Interviewer: The target is LALA0S08e08108g1_1, from Lachancea, possibly just one domain of it: MPQNMLSQDPTTVLKTQSSTVLYRNIETGLKIAQSVDCNAFIRDKIVPTVIADREIAIEKCHVRYATKNTKTEEYVSELTEQLRQGKSVVLFAYGPHIQRGVTILELVKTRWDAKEPLEQQNTLDRFVNVVPGRNELLDRKLNVPILVSVLEMTTRGK

The starting design is an 85-residue minibinder: DLPTLEVEGVPGVKLKFKQIDKDDPNKMEVVFPTPKIKIIITFRKMDPEITMLDFLYHFAKGAAEDFDDPNIKKAYEILKKEYEN

This is the structural model for those sequences.
Amino acid sequence: MPQNMLSQDPTTVLKTQSSTVLYRNIETGLKIAQSVDCNAFIRDKIVPTVIADREIAIEKCHVRYATKNTKTEEYVSELTEQLRQGKSVVLFAYGPHIQRGVTILELVKTRWDAKEPLEQQNTLDRFVNVVPGRNELLDRKLNVPILVSVLEMTTRGK
Amino acid sequence: DLPTLEVEGVPGVKLKFKQIDKDDPNKMEVVFPTPKIKIIITFRKMDPEITMLDFLYHFAKGAAEDFDDPNIKKAYEILKKEYEN
Repeated sequence: MPQNMLSQDPTTVLKTQSSTVLYRNIETGLKIAQSVDCNAFIRDKIVPTVIADREIAIEKCHVRYATKNTKTEEYVSELTEQLRQGKSVVLFAYGPHIQRGVTILELVKTRWDAKEPLEQQNTLDRFVNVVPGRNELLDRKLNVPILVSVLEMTTRGK
Repeated sequence: DLPTLEVEGVPGVKLKFKQIDKDDPNKMEVVFPTPKIKIIITFRKMDPEITMLDFLYHFAKGAAEDFDDPNIKKAYEILKKEYEN
């Protein structure tokens, strides 16, 4: 272990770490473009609260996230089958990935051919992405939406 | 106050949102009509600071990447200007 590896120029390190993600005003250590890490945070810290507020048993949920690289038709098939088995589908996405998630859910609903209608509830939360502003002395705080959608069959047509 | 955002001057694109329950400001309705997808989204805000501009900008950014549609791209550019301002 070279002793010099821990001795970094603070100015250089600060420039390479000028962007960060806050949740509820607390630094998370996340980078907004690292979708695996951001989605793990949502799964572990946000989704459980949404499920609890819905009073759904966790073992009755099928939880997935979408990114821009998610295979739309494979997800539509998977989520549709889970709904047919009586599971509640929880699909979440953040930032521009939200469009893919919404597209998947709209296709599931459009193609749904069972007697029981589907019901969807959407919860909107946020990350704050702190980036350098035009003035290097001031940062900009940019809201990045987090969508958590719950889709499930209704039991009595309501 | 209830936010209202419209994007004017883009043919075939009208982006609106409004509060649907004055006793619950976290329930919002948005219409994001595109040539191929017309979506009505109702959601509950878990964080009251998130705005409809935040949502519409990011939705449009994703849509512009996935759909080769000049009206979606133009809507994205208008929303980007507002969002980054």

Where do they meet?

Designer: The binder's fourth strand pairs with the target strand carrying Asn122 and Leu124, and the following loop reaches target Arg24 and Arg126. The binder's first helix lies against a target helix bearing Ile98, Gln99 and Val102. All the complexes are modelled, so structures and binding outcomes alike are predictions, not measurements.

Interviewer: In which direction do F43M, M46Y and D47W shift affinity?

Designer: Downward; predicted affinity drops. Binder Asp47 forms salt bridges with target Arg24 and Arg126, whereas tryptophan finds no lasting partner. Binder Tyr46 loses methionine's packing and its backbone bond to target Leu124, and Met43 loses target Asn122. Any of these losses could contribute.

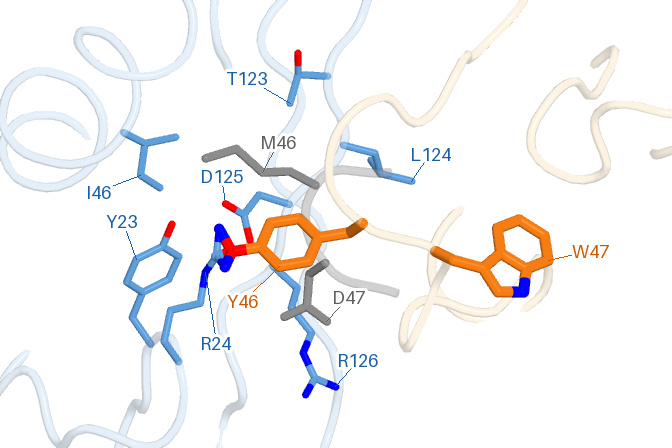
M46Y and D47W near target Arg24, Leu124 and Arg126, with old side chains gray, new ones orange and target residues blue. Throughout, dashed lines are the polar contacts of just the one model drawn; the description keeps to bonds found in a majority of the models.

Interviewer: Would V30L, I41Q and K45L be a step backward?

Designer: No, a predicted step forward, and this variant becomes the reference. Binder Gln41 keeps isoleucine's contact with target Val102 and adds hydrogen bonds to Glu106, Gln120 and Asn122, as an amide can both donate and accept. Binder Leu45 rests against target Leu124, which lysine only grazes, while position 30 stays off the interface. The credit can't be divided.

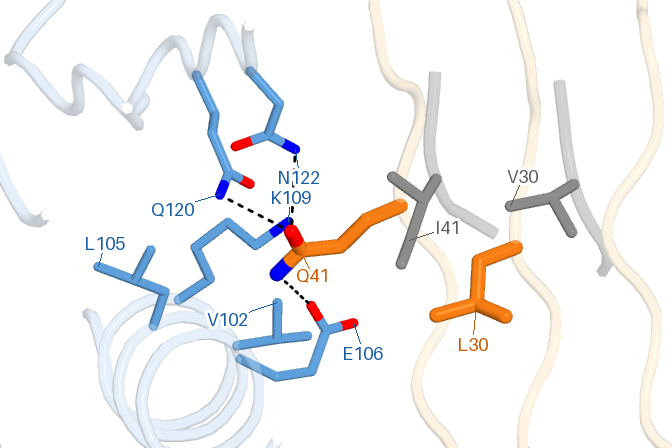
I41Q and V30L, with target Val102, Glu106, Gln120 and Asn122.

Interviewer: Is binding better after I39N, D54H and D66Q, or not?

Designer: It's predicted to be far worse. Binder position 39 trades packing against target Val102 and Glu106 for a hydrogen bond to Lys109. In the binder's helix, neutral Gln66 reduces a salt bridge with target Arg100 to a hydrogen bond, while His54 still bonds to target Asn143.

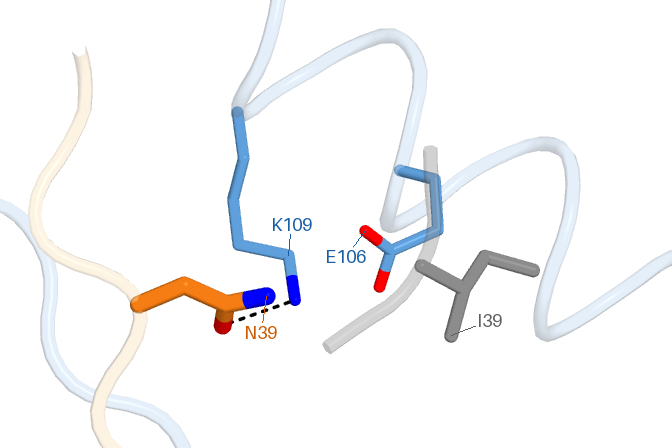
I39N beside target Glu106 and Lys109, with the old binder laid onto the new pose.

Interviewer: Which way does affinity move with K36N, Q41R and E65M?

Designer: Sharply downward, in the prediction. Binder Arg41 pairs with target Glu106, but gives up glutamine's hydrogen-bond network and brings positive charge near target Lys109, a plausible cost. Binder Asn36 sits clear of the target, and Met65 leans on target Lys68.

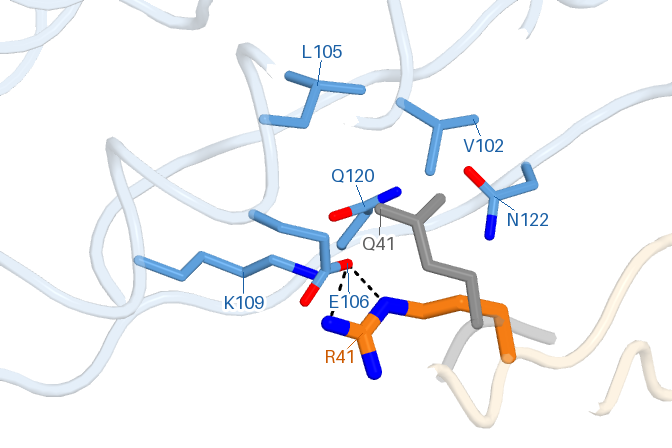
Q41R among target Glu106, Lys109, Gln120 and Asn122.

Interviewer: Would I39E, Q41E and R44E set the binder back?

Designer: Yes, modelled binding worsens greatly. Binder Glu41 and Glu44 gain salt bridges to target Lys109 and Arg54, respectively. These apparently don't repay the loss of the binder's Ile39 packing and Gln41 hydrogen bonds.

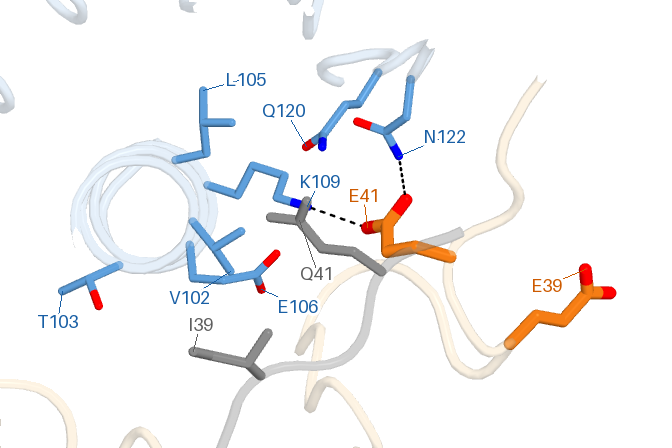
Q41E and I39E near target Val102, Glu106 and Lys109.

Interviewer: Does binding improve with I40R, R44H and I50D?

Designer: No, it's expected to be worse. In the binder's loop, Ile50 packs against target Arg126 and Pro145, contacts that the shorter, charged aspartate loses. Backbone pairing with target Leu124 also goes, including at binder His44. Position 40 remains peripheral.

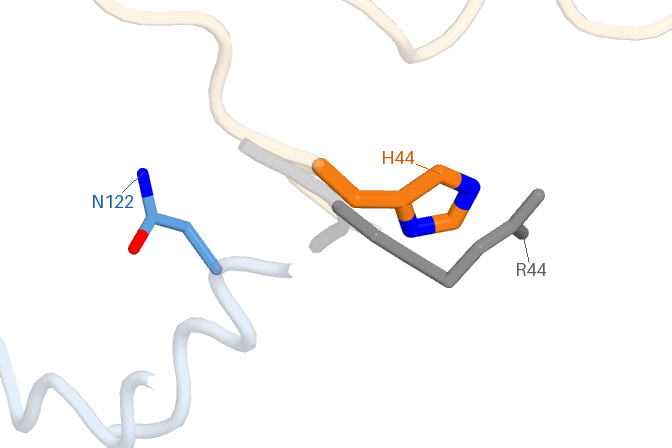
R44H beside target Asn122.

Interviewer: Where do D54E, F59Y and A63G take affinity?

Designer: Far downward, as computed. Binder Glu54 still bonds to target Asn143, and Tyr59 keeps the ring's packing while adding a hydrogen bond to target Gln99. Binder Gly63 largely loses alanine's contact with that glutamine and may loosen the helix, though its effect isn't isolated.

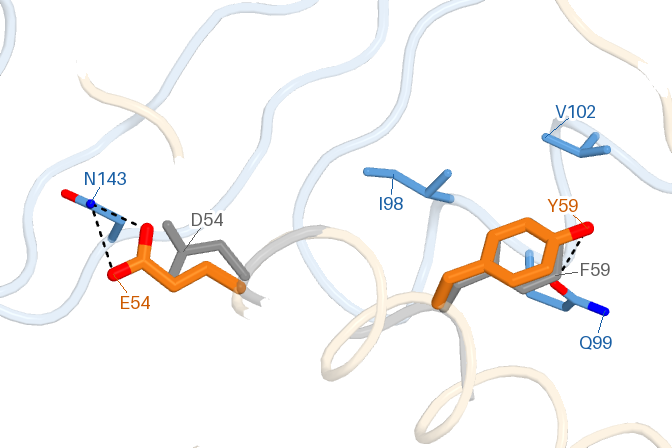
F59Y and D54E with target Ile98, Gln99, Val102 and Asn143.

Interviewer: Are I37R, F43L and R44N a step backward?

Designer: Yes, a large predicted one. Binder Arg37 loses isoleucine's contacts with target Glu106 and Leu107, and Leu43 falls short of target Leu124 and Leu147, which phenylalanine reaches. Binder Asn44 keeps its backbone pairing, so lost packing seems the likelier cause.

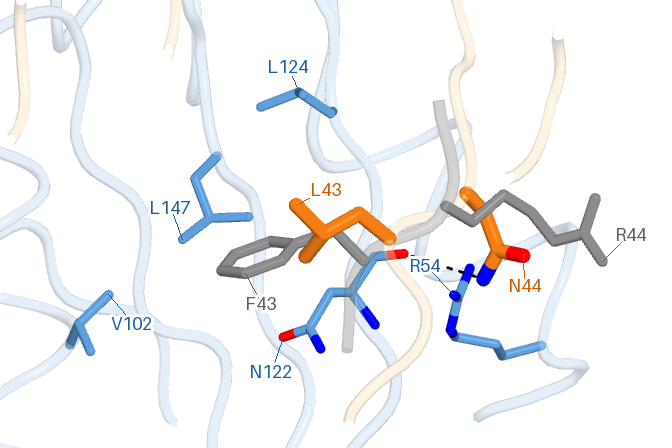
R44N and F43L with target Asn122, Leu124 and Leu147.

Interviewer: Is binding better after I39N, E49Q and D66E?

Designer: No, it's predicted to be worse. Binder Gln49 keeps the same contacts, and Glu66 retains the salt bridge to target Arg100 but packs less against Gln99. Binder Asn39 hydrogen-bonds to target Glu106, again sacrificing hydrophobic contact with Val102.

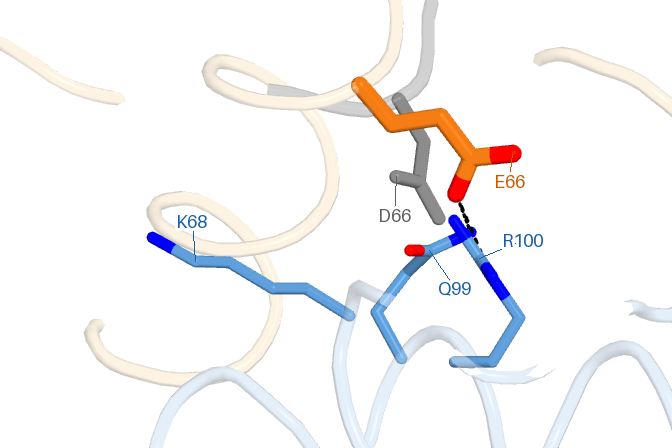
D66E near target Gln99 and Arg100.

Interviewer: In which direction does F55W alone shift affinity?

Designer: Steeply downward, by prediction. Both rings touch target Ile98, Leu124 and Pro145, but binder Asp47 loses its backbone bond to Leu124. The bulkier ring may crowd the interface, although the contacts don't settle that.

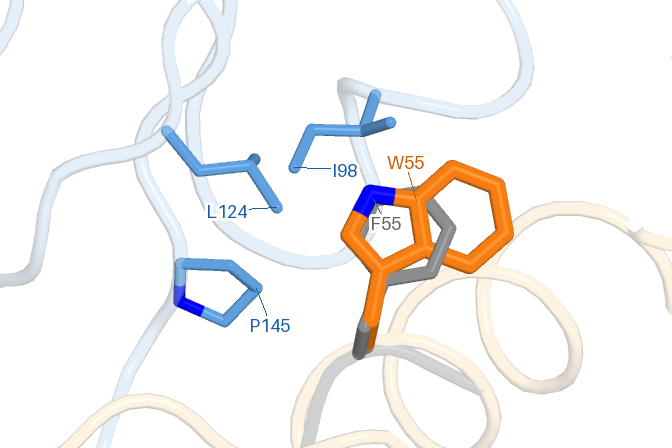
F55W against target Ile98, Leu124 and Pro145.

Interviewer: Would T42Y, F59W and E84D be a setback?

Designer: Yes, expected binding is much worse. Binder Trp59 keeps target Gln99 but loses phenylalanine's hydrophobic partners, Ile98 and Val102. Binder Tyr42 retains the backbone bond to target Asn122, and Asp84 adds a salt bridge to target Arg140 without rescuing the variant.

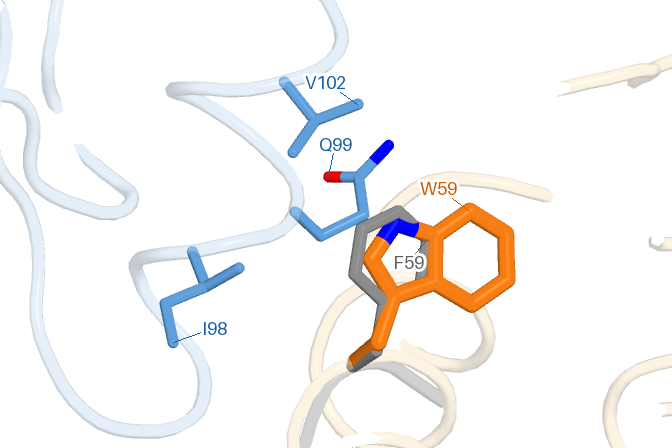
F59W with target Ile98, Gln99 and Val102.

Interviewer: After I37W, F43Y and I50V, is binding better or not?

Designer: It's far worse in the model. Binder Trp37 loses hold of the target, and the smaller Val50 no longer reaches target Pro145. Binder Tyr43 keeps phenylalanine's contacts, though its hydroxyl may sit poorly beside target Leu124 and Leu147.

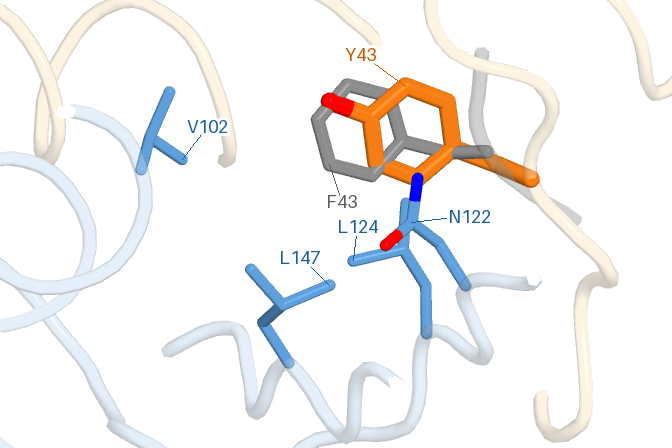
F43Y among target Val102, Asn122, Leu124 and Leu147.

Interviewer: Which way does T42Y move affinity by itself?

Designer: Downward; predicted affinity drops greatly. This binder strand position keeps its backbone bond to target Asn122, so the contacts leave the drop unexplained.

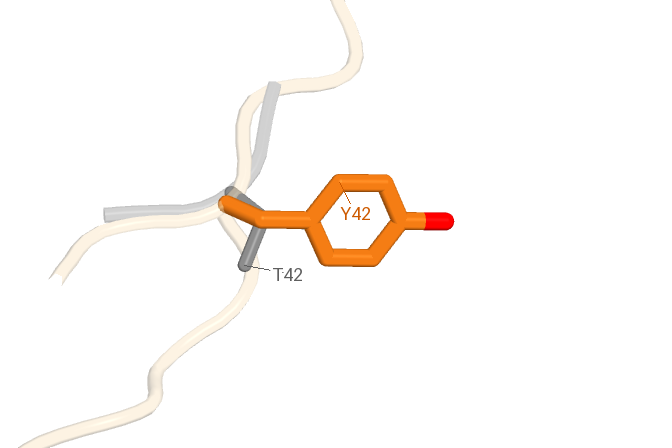
T42Y, with no target residue close enough to draw.

Interviewer: Would F55V be a step backward?

Designer: No, the prediction is more like standing still, and the reference stays. Binder Val55 keeps target Leu124 while losing Ile98 and Pro145, and binder Lys36 gains a salt bridge to target Glu73. Position 55 seems to tolerate shrinking better than growing.

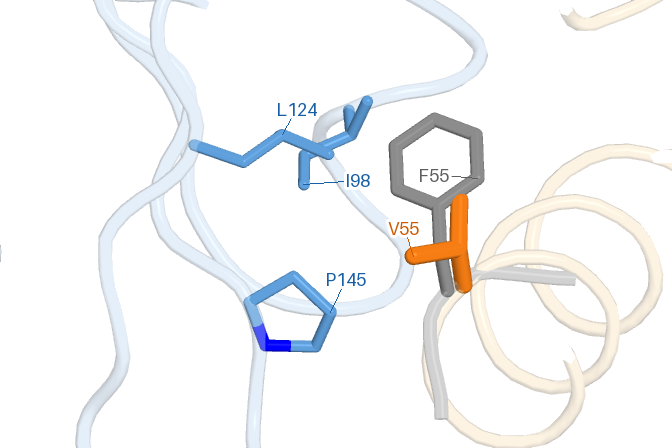
F55V with target Ile98, Leu124 and Pro145.

Interviewer: Is binding better after T42N?

Designer: No, it's computed to be worse. The backbone bond to target Asn122 survives again, and contacts elsewhere shift both ways, giving no clear explanation. Perhaps threonine's beta-branching, which both replacements lack, helps shape the binder's strand.

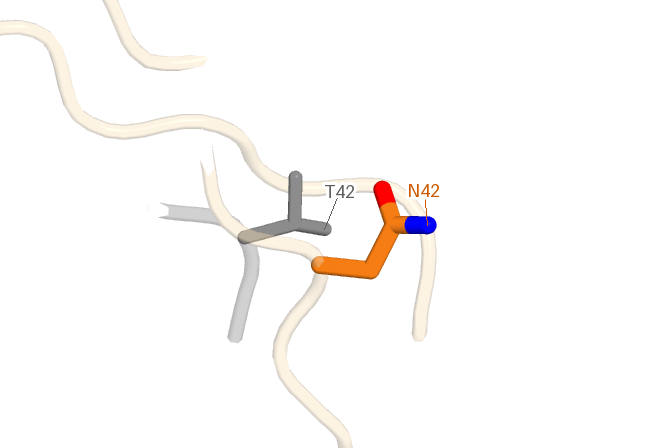
T42N, with no target residue within drawing range.

Interviewer: In which direction does P33E shift affinity?

Designer: Upward; predicted affinity rises, and this becomes the reference. Neither residue makes a lasting target contact, and a few contacts elsewhere disappear, so the interface doesn't explain the gain. Replacing proline restores a backbone NH, which might steady the binder's third strand.

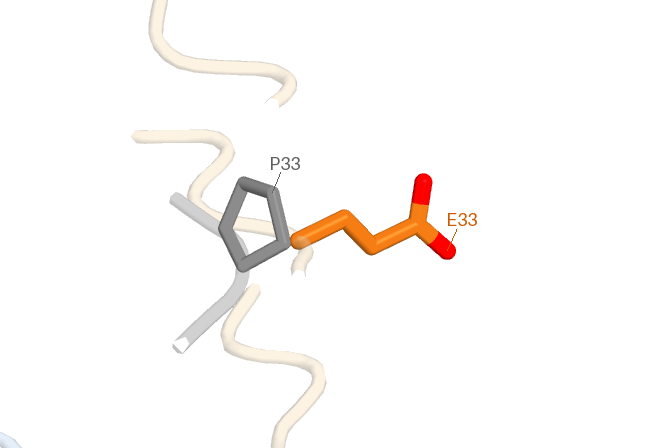
P33E, with no target residue near enough to show.

Interviewer: Which design comes out best overall?

Designer: The one carrying V30L, P33E, I41Q and K45L, predicted to bind far better than the start: DLPTLEVEGVPGVKLKFKQIDKDDPNKMELVFETPKIKIIQTFRLMDPEITMLDFLYHFAKGAAEDFDDPNIKKAYEILKKEYEN

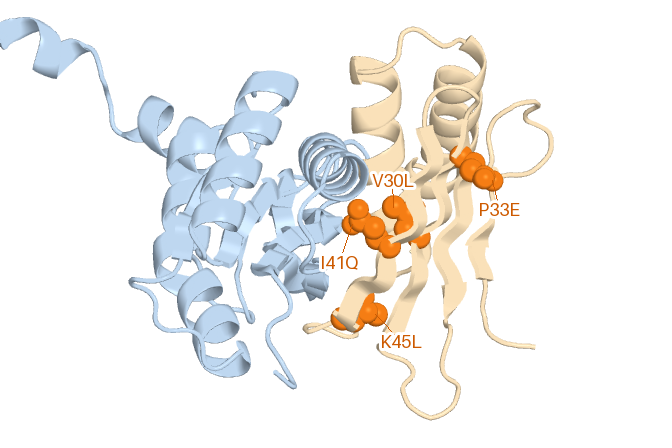
The whole final complex, with the target pale blue, the binder pale orange and side chains that differ from the start as orange spheres.

Interviewer: So what does this target want from a binder?

Designer: The predictions favor a strand paired with target Asn122 and Leu124, carrying hydrophobic Ile39, Phe43 and Leu45, with a neutral Gln41 bonding to target Glu106, Gln120 and Asn122. They also favor threonine at binder position 42, and glutamate over proline at 33. Binder Ile50, Phe55, His58 and Phe59 supply further packing, while Asp47 and Asp66 offer negative charge to the target's arginines.

The clearest things to avoid in the binder are tryptophan at 55 and tyrosine or asparagine at 42. More tentatively, since those edits come in groups, the predictions disfavor charge at 41, polar residues at 39, and larger rings at 43 or 59.